# Editing a minibinder against a DUF6950 domain-containing protein

The target is a DUF6950 domain-containing protein from unclassified Caudoviricetes.

Target sequence: MNYINILEKYNFQELEYGKNDCNIQFLECFEPNIYKEILGRYKTELGGARKAKQLCGYMSIKELVLDNPNIYKPIDVNFVRYGDFFVNNHHIAICLGDKTFAYVDGHFRVVDTKIFTDDVKFKPYRKDI

Starting binder sequence: MLKFLKNKEFKEALKDQVRFFKRAGISDESLKKMIQRYFKHEKGEELSKEEAEEALKELKKEI

Structure prediction before any mutation:
């Protein structure tokens, strides 16, 4: 999967719930069918949680990931690679190798992956079939 | 040379992002749009397509 080709259009974009937020980015990369159903269907954080609950049974990506350990496997931070993702209580960041795509300083951009591997609040996962 | 590229902090931040995506094979058309988005975010103004093209040419000299 070429996540960089999916994510480049979000680079330097500001947060816009339902069109460009870390949930939309995650869904386009990892759950494209849900992405197609939810894109543009909410305008607030709460609206997004409600719509996600309706469509997939979860109010957040964190819930989806934690409730599906056979699909989203926890990864040892020392073995994080391209296509893995980091989750904390509020955010998702998508690993693109040496750089990770994340919300920083008011917009989305790539930053050094070490920022996330050094932060114990961010837990890394890998989507497995 | 475009005035906004004389600001070292602005230029280095933009260059770092463009370098990453260029090395990943992202097209020049997408890179120009990325430059426009960065300028809009940082300056609150629209950057023309022609200025974005000129900016990309300047950044490539250093990438």
């Amino acid at each position: 999967m070429n996540y960089i080709n999916i994510l480049e259009k979000y680079n330097f974009q500001e947060l816009e719930y339902g069109k460009n937020d870390c949930n939309i980015q995650f869904l386009e990369c990892f759950e494209p069918n849900i992405y197609k159903e939810i894109l543009g269907r909410y305008k607030t954080e709460l609206g997004g949680a409600r719509k996600a609950k309706q469509l997939c049974g979860y109010m957040s990506i964190k819930e989806l990931v934690l409730d599906n350990p056979n699909i989203y496997k926890p990864i040892d931070v020392n073995f994080v690679r391209y296509g893995d993702f980091f989750v904390n209580n509020h955010h998702i960041a998508i690993c693109l190798g040496d750089k990770t795509f994340a919300y920083v300083d008011g917009h989305f951009r790539v930053v050094d992956t070490k920022i996330f591997t050094d932060d114990v609040k961010f837990k890394p996962y890998r989507k497995d079939i | 040379m475009l005035k906004f590229l004389k600001n070292k902090e602005f230029k280095e931040a933009l260059k770092d992002q463009v370098r990453f995506f260029k090395r990943a094979g992202i097209s020049d058309e997408s890179l120009k749009k990325m430059i426009q988005r960065y300028f809009k975010h940082e300056k609150g103004e629209e950057l023309s397509k022609e200025e974005a093209e000129e900016a990309l040419k300047e950044l490539k000299k250093e990438i």

All structures and binding changes here are computed, not measured, and reflect how a prediction model judges each variant's interface.

## R37W

Binder R37, in helix 2, hydrogen-bonds to the backbone of target E8 and N11 and rests against K9 and Q13. With tryptophan there, predicted affinity falls sharply. The ring lies against target F12 and Q13 but makes neither backbone bond. This site probably needs a flexible hydrogen-bond donor more than extra hydrophobic surface.

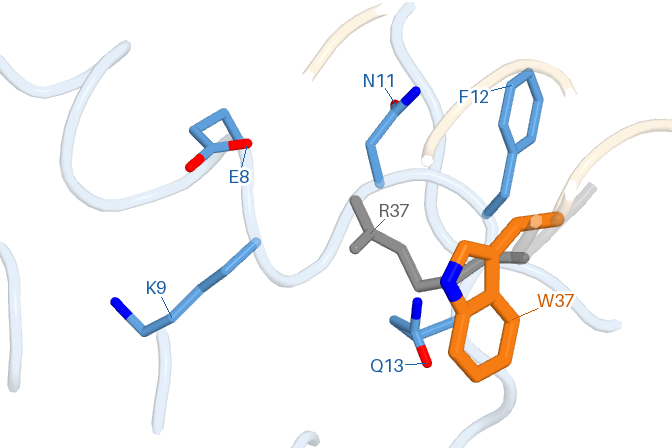
R37W near target E8, K9, N11, F12 and Q13, with the old side chain gray, the new one orange and target residues blue. Throughout, dashed lines are the polar contacts of just the one model drawn; some don't hold up in repeat predictions, and the text doesn't count them.

## F20R + Y38F

In binder helix 1, F20 sits against target I4, L96, K99 and V110, while Y38 in helix 2 touches target F12 and H107. Predicted affinity falls steeply, and the model finds no reliable binding arrangement. A positive charge among greasy side chains and beside a lysine is a plausible cause, but the lost tyrosine hydroxyl may also matter.

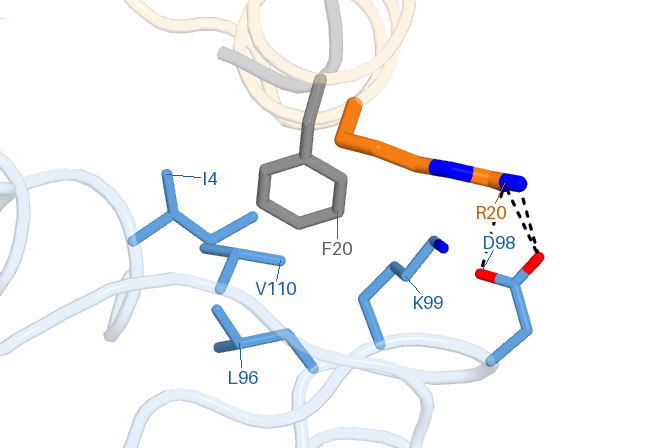
F20R with target I4, L96, D98, K99 and V110.

## F21L + I26P

Binder F21, in helix 1, contacts target I4, E8, N11 and V110. I26, in the following loop, lies on target I4, N5 and E8. The pair brings a large fall in predicted affinity and leaves the binder's placement uncertain. Leucine covers less surface than phenylalanine, and proline restricts the backbone, so either could be responsible.

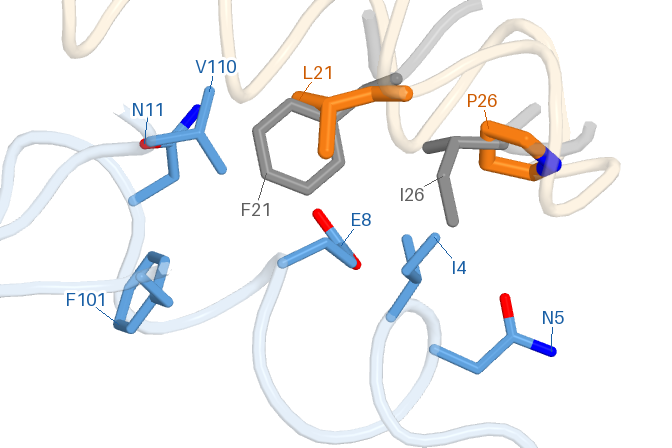
F21L and I26P with target I4, N5, E8, N11, F101 and V110.

## A13W

A13, in binder helix 1, only grazes target R109. Predicted affinity falls a long way with tryptophan. The ring does settle against R109, but binder L14 loses touch with target F12, and binder Y38 with target H107. So large a side chain may shift the binder and cost more than it adds.

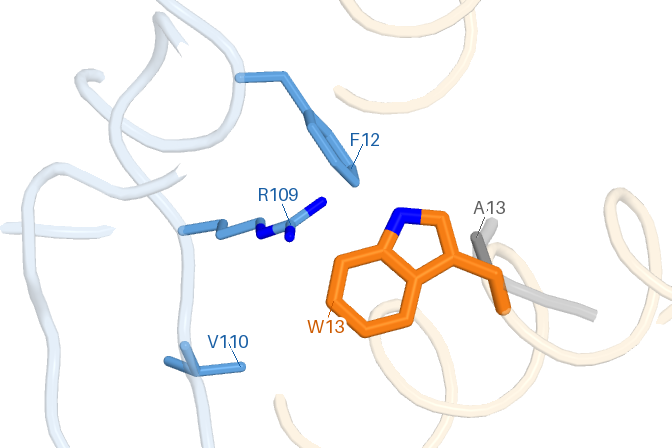
A13W beside target F12, R109 and V110.

## I26W

This edit replaces the binder's loop isoleucine, which rests on target I4, N5 and E8. Predicted affinity falls. W26 hydrogen-bonds to N5 and still touches E8, but leaves I4. Binder L14, Q17 and F21 also lose contacts, suggesting that the ring fits this spot less well than the compact isoleucine.

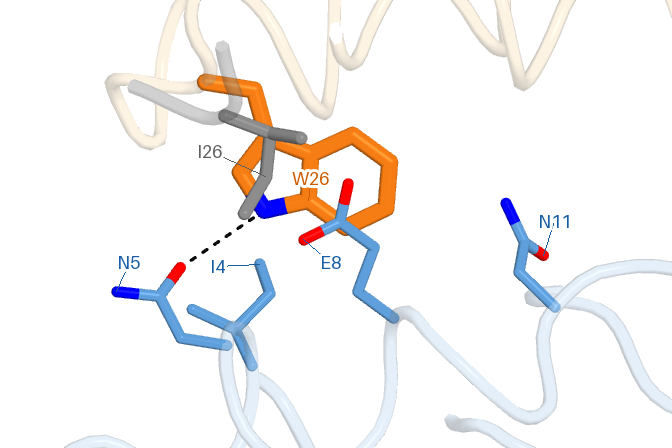
I26W with target I4, N5, E8 and N11.

## A13L + Q17L + F20I + M34V

Binder Q17, in helix 1, hydrogen-bonds to target N11 and the V110 backbone and touches F12. Binder M34, in helix 2, lies on target N11 and F12. Binder A13 skims target R109, and binder F20 covers the patch around target L96.

Predicted affinity falls heavily, with no dependable model of the complex. Leucine cannot make the side-chain hydrogen bonds of Q17, and isoleucine lacks the broad ring of F20, but the effects of these edits cannot be separated.

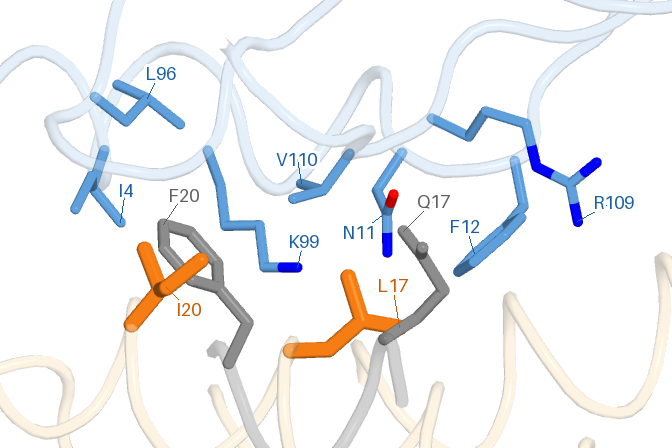
F20I and Q17L with target I4, N11, F12, L96, K99, R109 and V110.

## L14M + F20S

Both edits are in binder helix 1, where L14 touches target F12 and F20 spans target I4, L96, K99 and V110. The result is a steep fall in predicted affinity and no trustworthy placement. Serine would leave the hydrophobic patch largely uncovered. Every replacement of F20 has accompanied a large fall, though always alongside other edits.

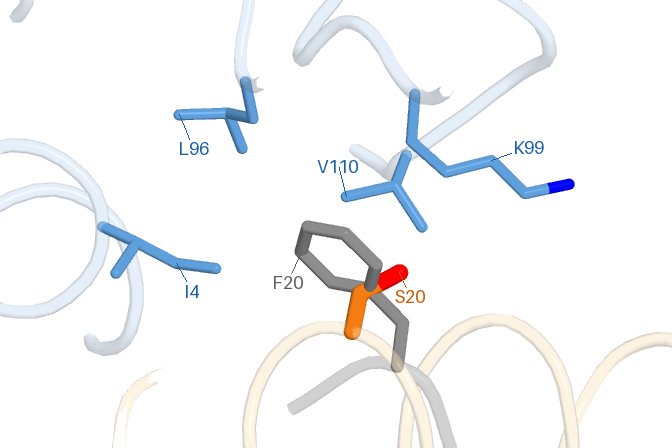
F20S with target I4, L96, K99 and V110.

## M34Q

Binder M34 leans on target N11 and F12 without hydrogen bonding. With glutamine, predicted affinity rises, and this variant replaces the starting binder as the best design so far.

Q34 hydrogen-bonds to target N11 and to both the side chain and backbone of E8. Binder S30, R37 and H41 gain hydrogen bonds too, although binder Q17 loses its bond to target N11. Glutamine has about the reach of methionine, and its amide probably suits these polar neighbors better than a sulfur-containing tip.

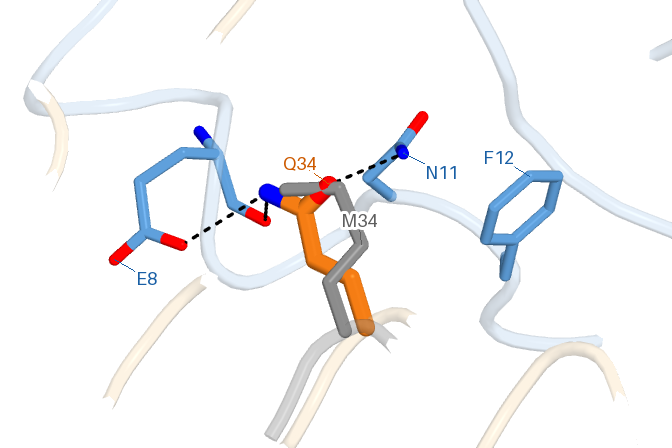
M34Q with target E8, N11 and F12.

## I26F

With Q34 in place, binder I26 still lies against target I4, N5 and E8. Phenylalanine makes predicted affinity fall sharply. It touches the same residues, so its own contacts do not explain the loss. However, binder Q34 and R37 lose their bonds to the backbone of target E8 and K9, respectively. The ring may disturb how helix 2 sits, despite a new salt bridge from binder R37 to target E8.

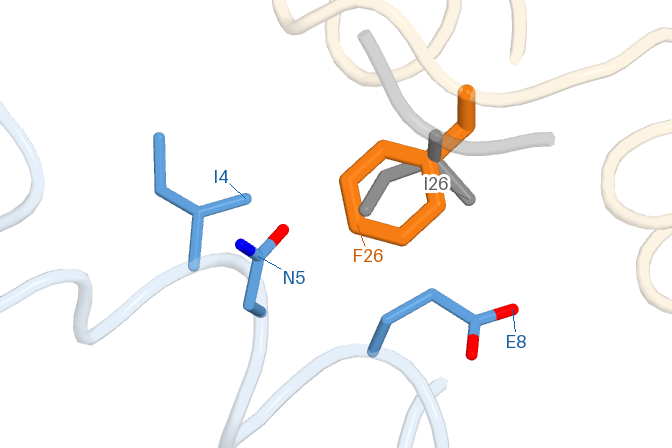
I26F against target I4, N5 and E8.

## D16E + Q17N

In binder helix 1, D16 forms a salt bridge with target K99. Binder Q17 touches target F12 and R109 and hydrogen-bonds to the V110 backbone. Predicted affinity rises, and both edits join M34Q in the best design so far.

The longer E16 keeps the salt bridge and also lies along K99, though it approaches the like charge of target D112. The shorter N17 keeps the backbone bond, rests on V110 and restores the bond to target N11. Binder F21 now reaches target F101. Helix 1 seems to fit more closely, but neither edit can be credited alone.

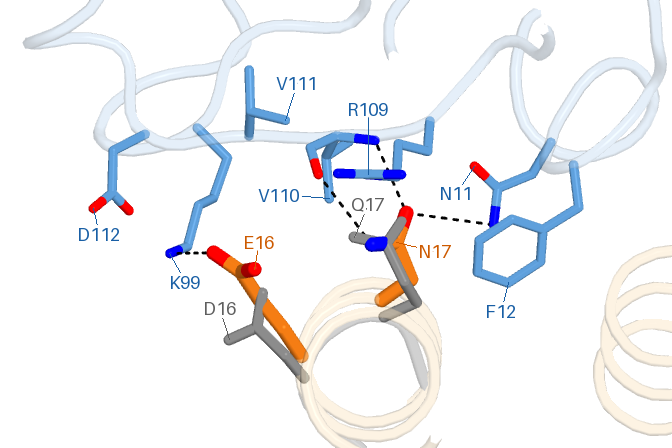
Q17N and D16E with target N11, F12, K99, R109, V110, V111 and D112.

## V18I + E53L

Neither binder V18, in helix 1, nor E53, in helix 3, makes lasting contact with the target. Predicted affinity stays about the same, and the edits are not kept. The new side chains also stay clear of the target, which probably explains the lack of effect.

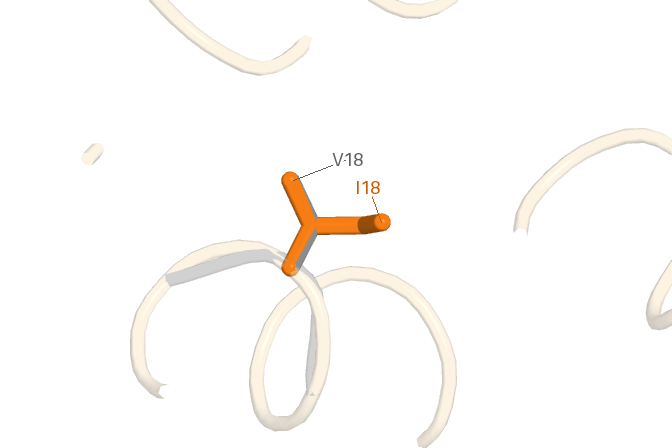
V18I, with no target residue near enough to be drawn.

## I26M

Methionine replaces binder I26 over target I4, N5 and E8. There is a fall in predicted affinity. M26 keeps N5 and E8 but loses I4, while binder F21 leaves target F101 and binder Q34 loses its bond to the target E8 backbone. Together with the aromatic replacements, this suggests that the short, branched shape of isoleucine matters, beyond being hydrophobic.

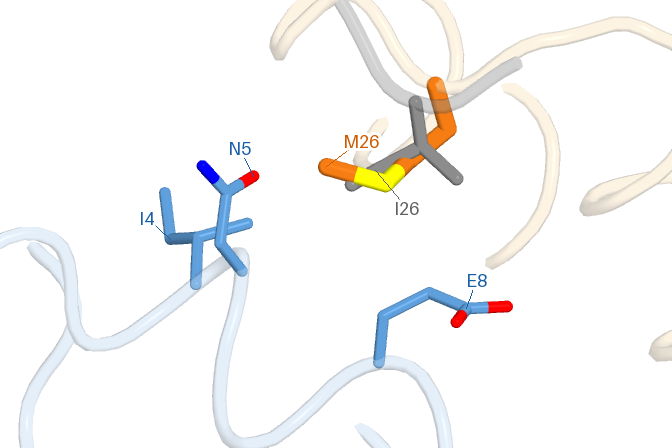
I26M with target I4, N5 and E8.

## E16D + N17D + S30Y + E42L

Binder E16 pairs with target K99, and binder N17 bonds to target N11 and the V110 backbone. In binder helix 2, S30 hydrogen-bonds to target E8 and E42 just brushes target H107.

Predicted affinity falls drastically, and no convincing complex emerges. Aspartate at 17 cannot donate a hydrogen bond as asparagine does, and tyrosine at 30 may crowd E8. Both are possible causes, but neither is tested alone.

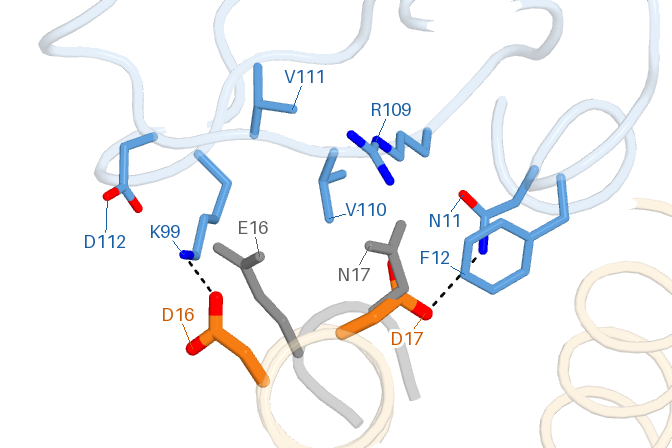
N17D and E16D with target N11, F12, K99, R109, V110, V111 and D112.

## A13I + K49D

Binder A13 now rests on target R109, while K49 in binder helix 3 has no stable target contact. Predicted affinity is essentially unchanged, so neither edit is carried forward. I13 reaches target F12 as well as R109, and D49 stays off the interface. Position 13 appears to accommodate isoleucine more readily than tryptophan, though the added contact brings no clear gain here.

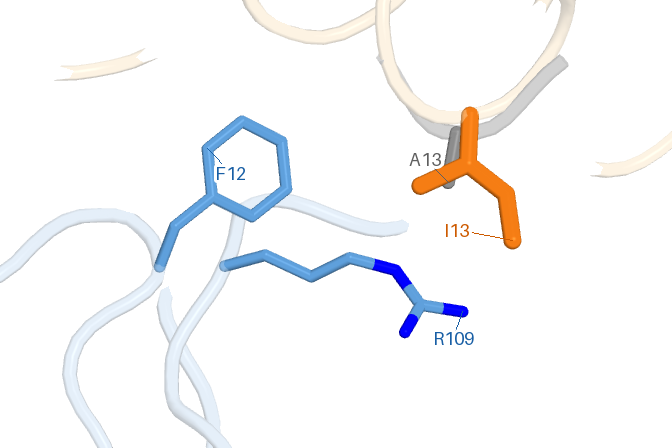
A13I with target F12 and R109.

## A13I + K15L + V18I + A24G

All of these lie in binder helix 1. A13 touches target R109, A24 touches target I4, and K15 and V18 have no persistent target contact. Predicted affinity rises, and the whole set enters the best design so far.

I13 again lies against target F12 and R109, G24 hardly reaches I4, and L15 and I18 make no steady contact. The contacts do not explain the gain. A13I and V18I each appeared earlier in variants with little effect, so the cause could be K15L, A24G or the combination.

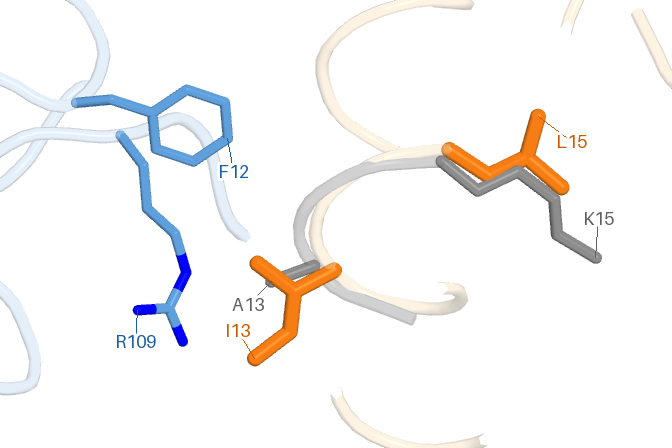
A13I and K15L, with target F12 and R109.

## G24V + R37K + Y38K + H41F

Binder G24 skims target I4. In helix 2, binder R37 bonds to the backbone of target E8 and N11, and binder Y38 rests on target F12 and H107. Binder H41 hydrogen-bonds to target E14, H107 and the D105 backbone.

Predicted affinity falls, and the edits are dropped. V24 rests on I4, K37 bonds to the target K9 backbone instead, and K38 bonds to H107. F41 lies against target E14, G106 and H107 but makes no hydrogen bonds, and binder Q34 loses its bond to the target E8 backbone. The lost bonds probably outweigh the gains, including new salt bridges elsewhere, though no single edit can be blamed.

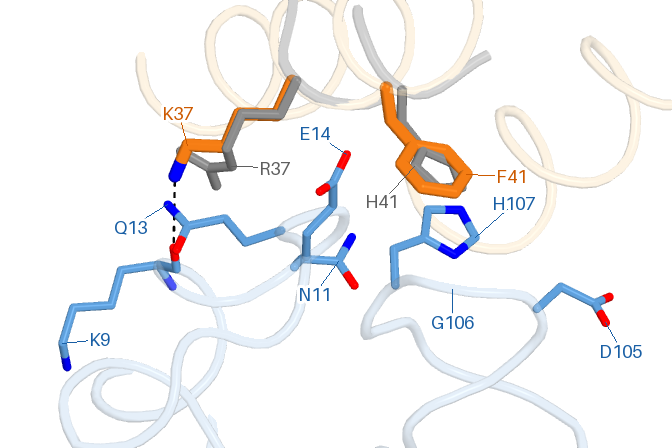
H41F and R37K with target K9, N11, Q13, E14, D105, G106 and H107.

## The best design

The best design overall carries A13I + K15L + D16E + Q17N + V18I + A24G + M34Q. Its predicted affinity is far above that of the starting binder, and its interface is modelled with confidence.

Final binder sequence: MLKFLKNKEFKEILLENIRFFKRGGISDESLKKQIQRYFKHEKGEELSKEEAEEALKELKKEI

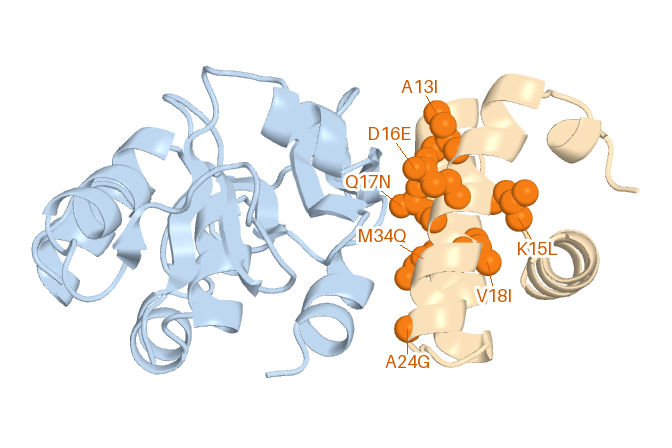
The final complex, with the target pale blue, the binder pale orange and side chains that differ from the start as orange spheres.

## What this target wants from a binder

The predictions favor hydrophobic cover over target I4, L96, F101 and V110, supplied by binder F20 and F21, although neither ring was changed alone. Binder position 26 favors isoleucine over tryptophan, phenylalanine or methionine. Binder I13, L14 and Y38 gather around target F12.

Next to these, the predictions favor well-placed polar groups. Binder Q34 and R37 bond to target E8 and N11, and binder N17 to target N11 and the V110 backbone. Binder E16 pairs with target K99, and binder H41 bonds to target E14, D105 and H107.

The predictions argue against tryptophan at binder positions 13 and 37 and, less directly, against removing the phenylalanine rings or the hydrogen-bonding groups at 17 and 41. Added bulk or an extra contact is a poor trade when it disturbs the bonds already holding the helices in place.